Q: A phenylalanine on one of the target's helices lies against several binder residues at once. How do replacements around this site fare? The target is an MGMT family protein from Betaproteobacteria, and the binder is a 90-residue minibinder.

Target: MHMLADEVVAIAPEREKFFGCSGRMLLPCPSTVAAVVKEIPSGKVATLELLRSELARRAEVEAVCPFQTKQALRAIAEQTDAVPLWRLVKRSGELLKYLPGGSARQSSLLGKEKVAVEQTATGERVKNLKAHLVSFEVSAS

Starting design: SLPYGPNILSMKIGDGKYFVEFEVIKGDTVKQVLRDYDDPDEVKASIEININDLKAIKEFLIKEVKIDLSKKKLEEIRDDVKEFIKKLNQ

Modelled complex:
Amino acid sequence: MHMLADEVVAIAPEREKFFGCSGRMLLPCPSTVAAVVKEIPSGKVATLELLRSELARRAEVEAVCPFQTKQALRAIAEQTDAVPLWRLVKRSGELLKYLPGGSARQSSLLGKEKVAVEQTATGERVKNLKAHLVSFEVSAS
Amino acid sequence: SLPYGPNILSMKIGDGKYFVEFEVIKGDTVKQVLRDYDDPDEVKASIEININDLKAIKEFLIKEVKIDLSKKKLEEIRDDVKEFIKKLNQ
């Protein structure tokens, strides 16, 4: 589903173990996700977990829906090339195979930004991930 | 398209890297399904087990994600799933 605006829902008690928390959950629309991704500078990356954490912080909620986040990323990719989606990786730096052009295109774009990618038994990932992680911790710092 | 349903209990594991679902089939028989939290609509692996078989739960997680849960954690998972089954039968 292509959401036009964010939704915030209560986390049902039986779903607390899935999200690892109680409280409220953000279902982010594409523009909200794009705004955060645009802040990732060249030579830096964010994990999807870090992206969801920053989305949660800005929305003042406890969790962000991983399914809706993925749908938002797909919608952004269909709408524009201006958002640096190639700077997003999975938790251990694994490349996102569902982005346009697959992991090969993402690897090429990261390489142009001097973010090295290595081959592993399970696929490609960013080498030395911690050195490349963006910080959203302080406004603009 | 959501990672849960009326007969599915989902839990985060591996410091939020993965989650496991237990889809209730009948009695204590469940389908144990592994998904990546960052790619949640794709099933990584699954197996049908008896929820009381802690060794089966453990071996699946070791095989599929190299996670070796303590006996205490496995008992917590079993107990959570059994409580879920009980609620479904009310």

A: That is target Phe18, in a site that mixes aromatic rings with lysines and arginines. Every structure and binding outcome here is a computed prediction, not a measurement.

Q: Binder Lys17 rests against target Arg91, and binder Phe19 against target Phe18. True or false: K17R with F19W changes predicted binding very little.

A: False; it improves, and this mutant becomes the working design. Arg17 keeps the old contact and forms a salt bridge with target Glu94, despite sitting near the target's positive Lys90. Trp19 spans target Phe18 and Phe67. Elsewhere, binder Asp15 pairs with target Arg91, while binder Asp36 loses its bridge to Lys90. The new charge pairs and larger ring may both help.

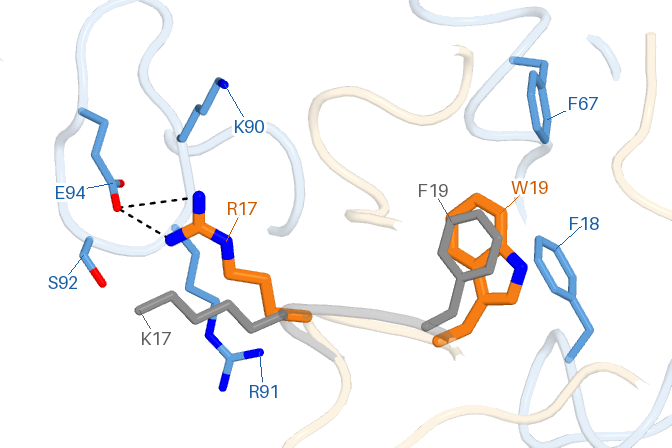
K17R and F19W near target Phe18, Phe67, Arg91 and Glu94, with old side chains gray, new ones orange and target residues blue. These views use one predicted model apiece and draw its polar contacts as dashes; the discussion ignores those that don't recur across predictions.

Q: Binder Pro3 touches target Phe18 and Phe67, while binder Lys12 touches target Phe19 and bonds backbone to backbone with target Lys17. Should P3A with K12F bind worse than the working design?

A: Yes, far worse in the prediction. The mutant has no reliable placement, so contacts cannot say which replacement is responsible.

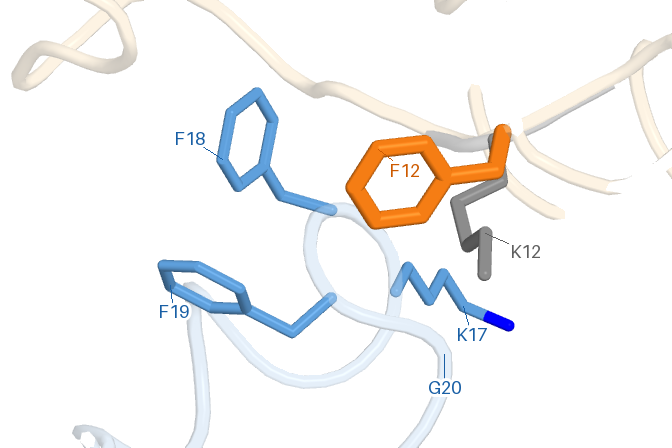
K12F laid onto the earlier pose, beside target Lys17, Phe18 and Phe19.

Q: Binder Asp39, in a loop, forms salt bridges with target Lys70 and Lys90. Which way does predicted affinity move with D39E?

A: Upward, so it is carried forward. Glu39 loses Lys70 but lies along Lys90 and keeps that bridge. Its extra length may allow a closer fit there.

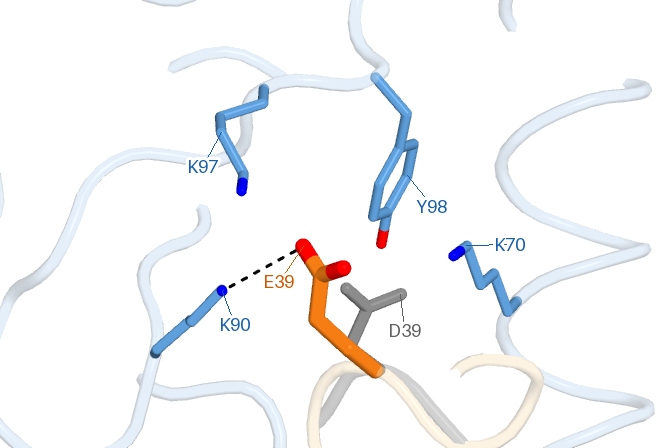
D39E with target Lys70 and Lys90.

Q: In that loop, binder Asp38 touches target Leu48 and Lys90, pairs with Arg52 and hydrogen-bonds to the backbone of Arg91. Binder Lys12 bonds to the target's backbone. Is binding expected to improve with K12L and D38Y?

A: No, it is far worse, with no dependable binding mode. A bulky, neutral tyrosine probably cannot replace those polar contacts, though K12L may contribute.

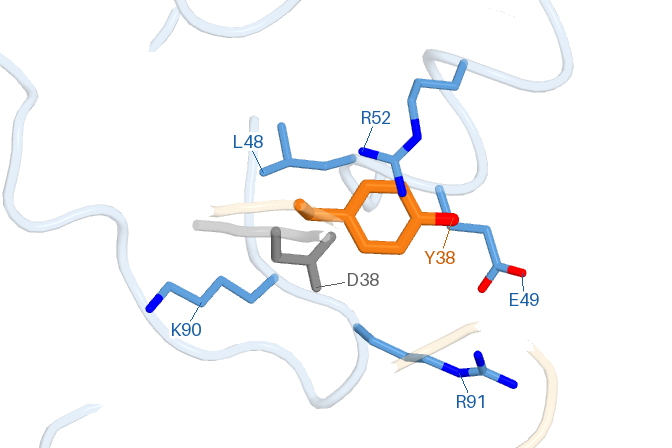
D38Y laid onto the earlier pose, among target Leu48, Arg52 and Arg91.

Q: Binder Tyr4 grazes target Arg15, and binder Trp19 covers target Phe18 and Phe67. True or false: Y4Q with W19M changes modelled binding very little.

A: False; it deteriorates sharply. Gln4 gains a hydrogen bond to Arg15, but Met19 reaches only Phe67. The binder also loses Asp15's salt bridge and Tyr37's bond to target Phe18. Losing the broad ring is a plausible cause, though it is not isolated.

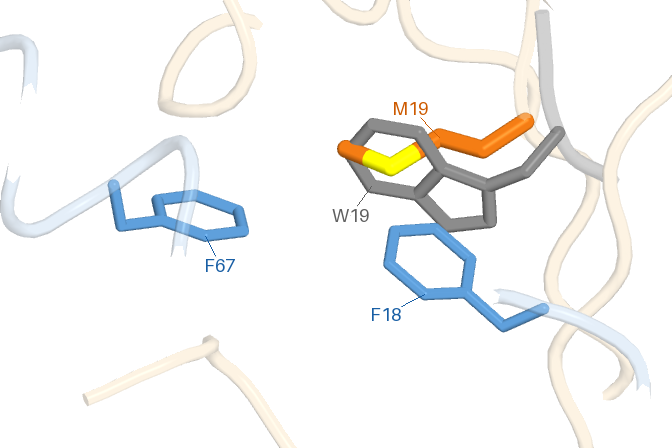
W19M with target Phe18 and Phe67.

Q: Binder Tyr37 contacts target Phe18, Arg52 and Pro66, and binder Pro40 sits against target Pro66 and Phe67. Should we expect Y37L with P40L to bind worse?

A: Yes, much worse, and its position on the target is uncertain. Leucine preserves hydrophobicity, so the tyrosine's ring and hydroxyl, or the proline's rigidity, may be what matters.

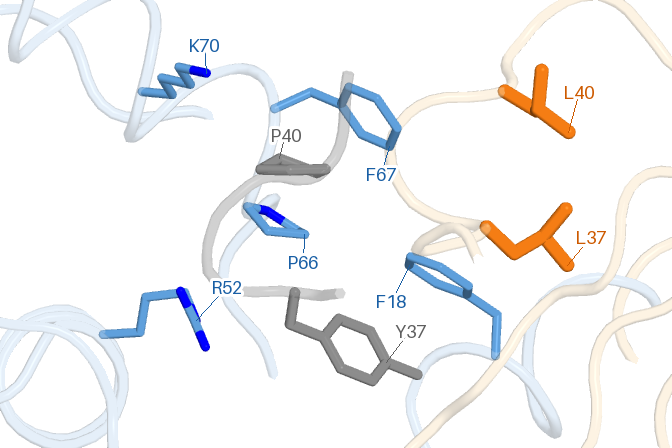
Y37L and P40L laid onto the earlier pose, near target Phe18, Pro66 and Phe67.

Q: Binder Leu2 touches target Phe67, and binder Asp15 pairs with target Arg91, both from loops. Where does computed affinity go with L2Q and D15E?

A: Downward. Gln2 makes no lasting contact, and Glu15 keeps a backbone hydrogen bond to Arg91 without the salt bridge. Either loss could explain it.

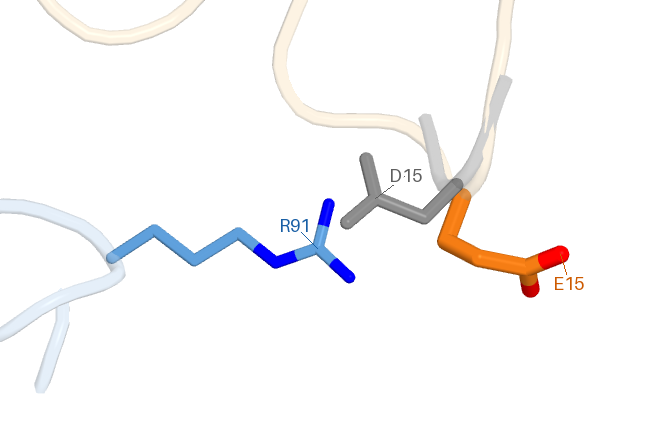
D15E beside target Arg91.

Q: Binder Thr29, on the third strand, has no regular target contact, while binder Glu39 pairs with target Lys90. Is binding predicted to be better with T29I and E39D?

A: Yes, and both enter the working design. Asp39 again bridges target Lys70 and Lys90, while Ile29 makes no stable contact. Only T29I separates this mutant from the earlier working design with Asp39, so isoleucine appears to help, for reasons the contacts do not reveal.

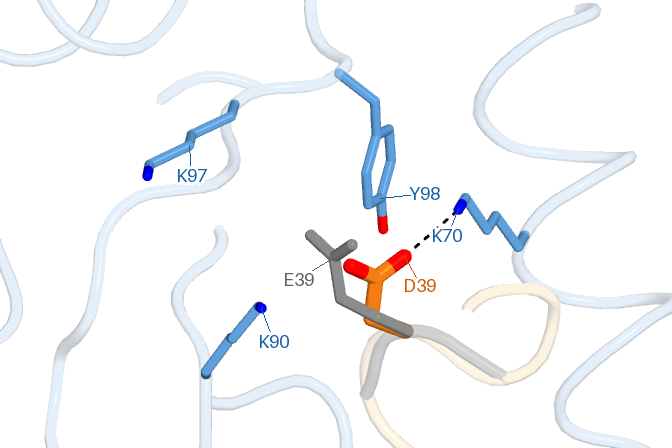
E39D with target Lys70 and Lys90.

Q: Binder Asp38 pairs with target Arg52, and binder Pro40 meets target Pro66 and Phe67. True or false: D38E with P40D hardly changes predicted binding.

A: False; it falls steeply, leaving no trustworthy arrangement. Glutamate may be too long at 38, or a charge at 40 may suit that hydrophobic patch poorly.

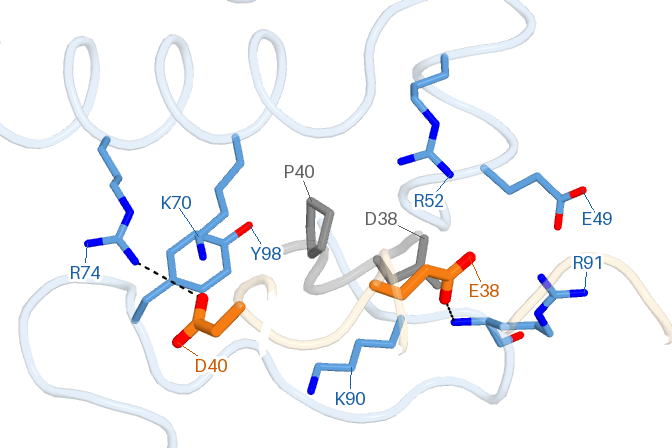
D38E and P40D near target Arg52, Lys70 and Lys90.

Q: Binder Tyr4 only brushes target Arg15. In deciding what to keep, should we expect Y4M to bind worse?

A: No, about the same, and the working design keeps Tyr4. Met4 lies against Arg15, but that contact seems to add little.

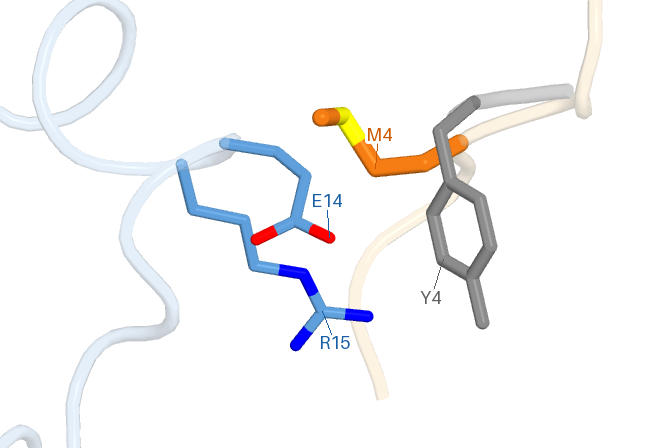
Y4M beside target Glu14 and Arg15.

Q: Binder Asp15 pairs with target Arg91, and Asp80, on the binder's second helix, with target Lys17. Which way does modelled affinity move with D15E and D80N?

A: Far downward. Glu15 retains both its bonds to Arg91 here, whereas Asn80 loses Lys17. That suggests the missing charge at 80 matters, without clearing D15E.

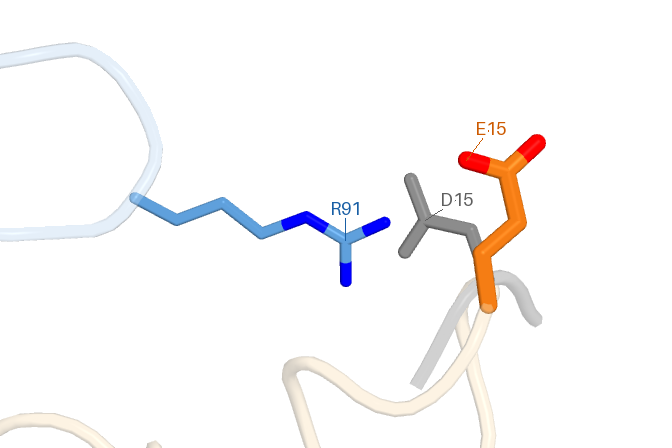
D15E with target Arg91.

Q: Binder Pro3 rests on target Phe67, and binder Tyr37 on target Phe18 and Pro66. Does P3K with Y37A improve predicted binding?

A: No, it is far worse. Lys3 finds no steady partner, and Ala37 loses Phe18 and only skims target Arg52 and Pro66. Both replacements probably remove useful packing.

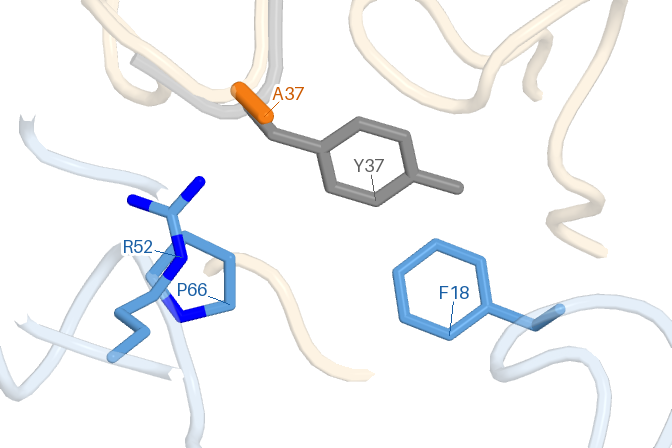
Y37A with target Phe18, Arg52 and Pro66.

Q: Binder Lys12 bonds to the backbone of target Lys17 and Phe19, and binder Asp38 to target Arg52 and Arg91. True or false: K12E with D38G leaves computed binding much as it is.

A: False; it worsens greatly, and no placement is convincing. Glycine removes the carboxylate at 38 and glutamate reverses the charge at 12, so either could be responsible.

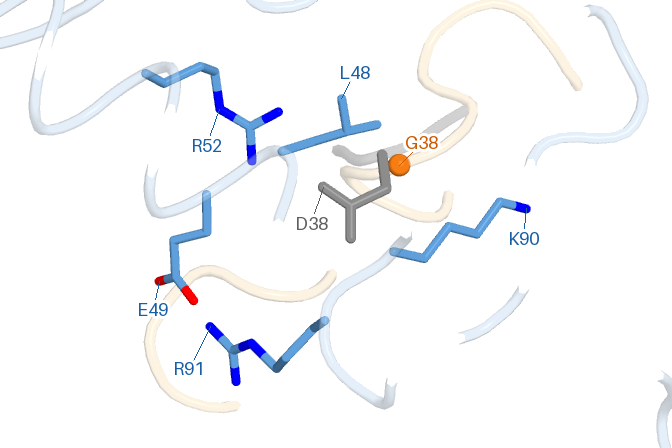
D38G laid onto the earlier pose, near target Leu48, Arg52 and Arg91.

Q: Binder Pro3 and Pro40 both touch target Phe67. Is P3K with P40S expected to bind worse than the working design?

A: Yes, far worse, with no well-defined complex. Flexible, polar residues presumably cover that aromatic ring less well than prolines do.

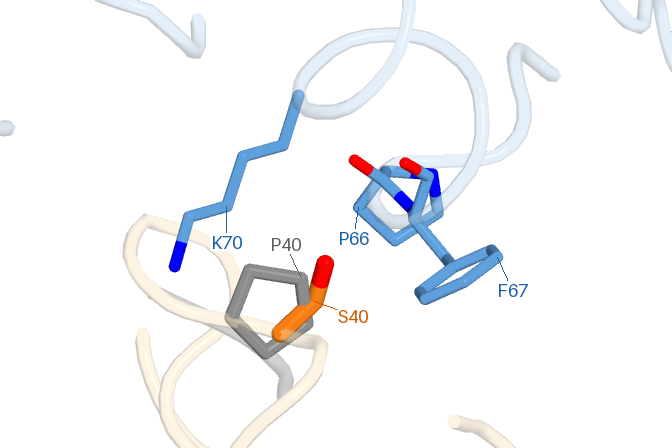
P40S with target Pro66, Phe67 and Lys70.

Q: Binder Asp80 forms a salt bridge with target Lys17. Which direction does predicted affinity take with D80H alone?

A: Downward. His80 still touches the lysine but forms no salt bridge, suggesting that contact cannot substitute for negative charge.

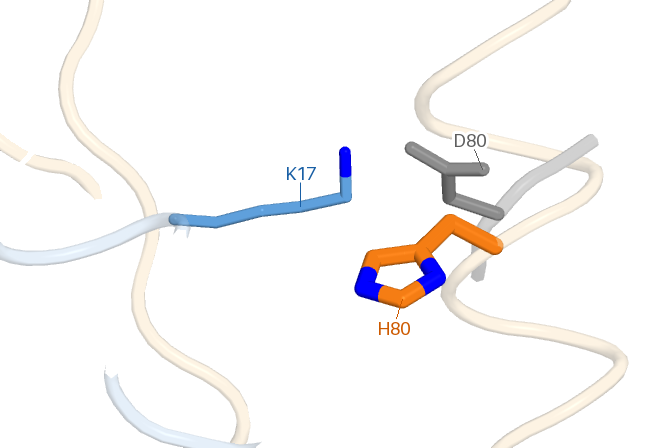
D80H beside target Lys17.

Q: On the binder's first two strands, Lys12 bonds to the target's backbone and Trp19 covers target Phe18 and Phe67. Is modelled binding better with K12W and W19I?

A: No, much worse, and the contacts become unreliable. Isoleucine may be too small to span both rings, or tryptophan may fit poorly at 12.

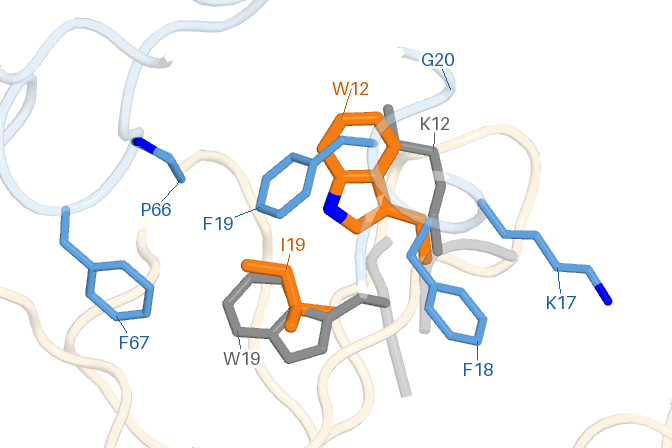
K12W and W19I near target Lys17, Phe18, Phe19 and Phe67.

Q: Binder Leu2 lies against target Arg15 and Phe67, and binder Asp38 pairs with target Arg52. True or false: L2Y with D38S makes little difference to predicted binding.

A: False; it deteriorates greatly, with no credible docking. Serine cannot supply the salt bridge, though the larger residue at 2 may also interfere.

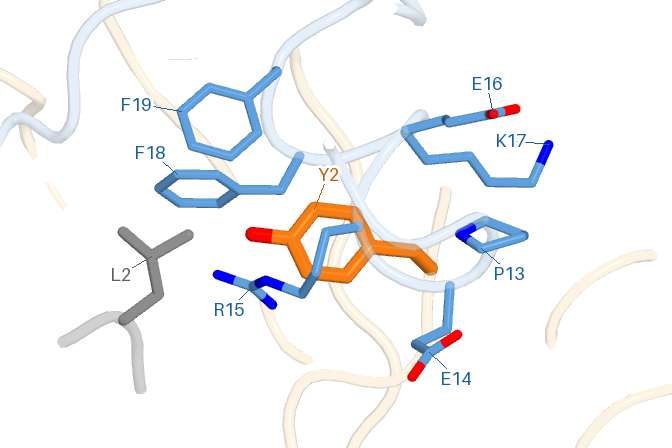
L2Y laid onto the earlier pose, near target Arg15 and Phe18.

Q: Which design comes out best overall?

A: The one carrying K17R, F19W and T29I, with position 39 back at aspartate. It is predicted to bind far better than the start, with a confidently modelled interface.

Its sequence: SLPYGPNILSMKIGDGRYWVEFEVIKGDIVKQVLRDYDDPDEVKASIEININDLKAIKEFLIKEVKIDLSKKKLEEIRDDVKEFIKKLNQ

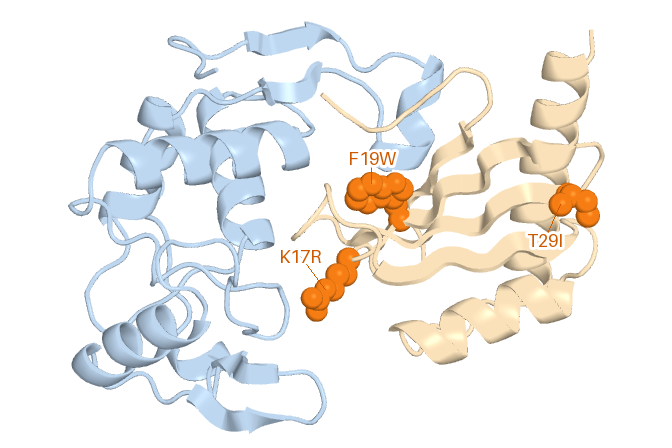
The whole final complex, with the target pale blue, the binder pale orange and side chains that differ from the start as orange spheres.

Q: What does this target want from a binder?

A: The predictions favor hydrophobic cover for target Phe18, Pro66 and Phe67, supplied by the binder's aromatic Trp19 and Tyr37 along with Leu2, Pro3 and Pro40. Around that patch, they favor binder acids facing target bases: Asp38 at Arg52, Asp80 at Lys17, Asp15 at Arg91 and either acid at 39 near Lys90. The best design also has Arg17 facing target Glu94, Lys12 bonding to the target's backbone, and Ile29 outside the contact surface. Binder position 4 tolerates methionine.

They argue against shrinking the aromatics at 19 and 37, replacing the interface prolines or Lys12, removing the charge at 80, or altering Asp38 even to glutamate. Most of those warnings come from paired replacements, so each position's share remains uncertain.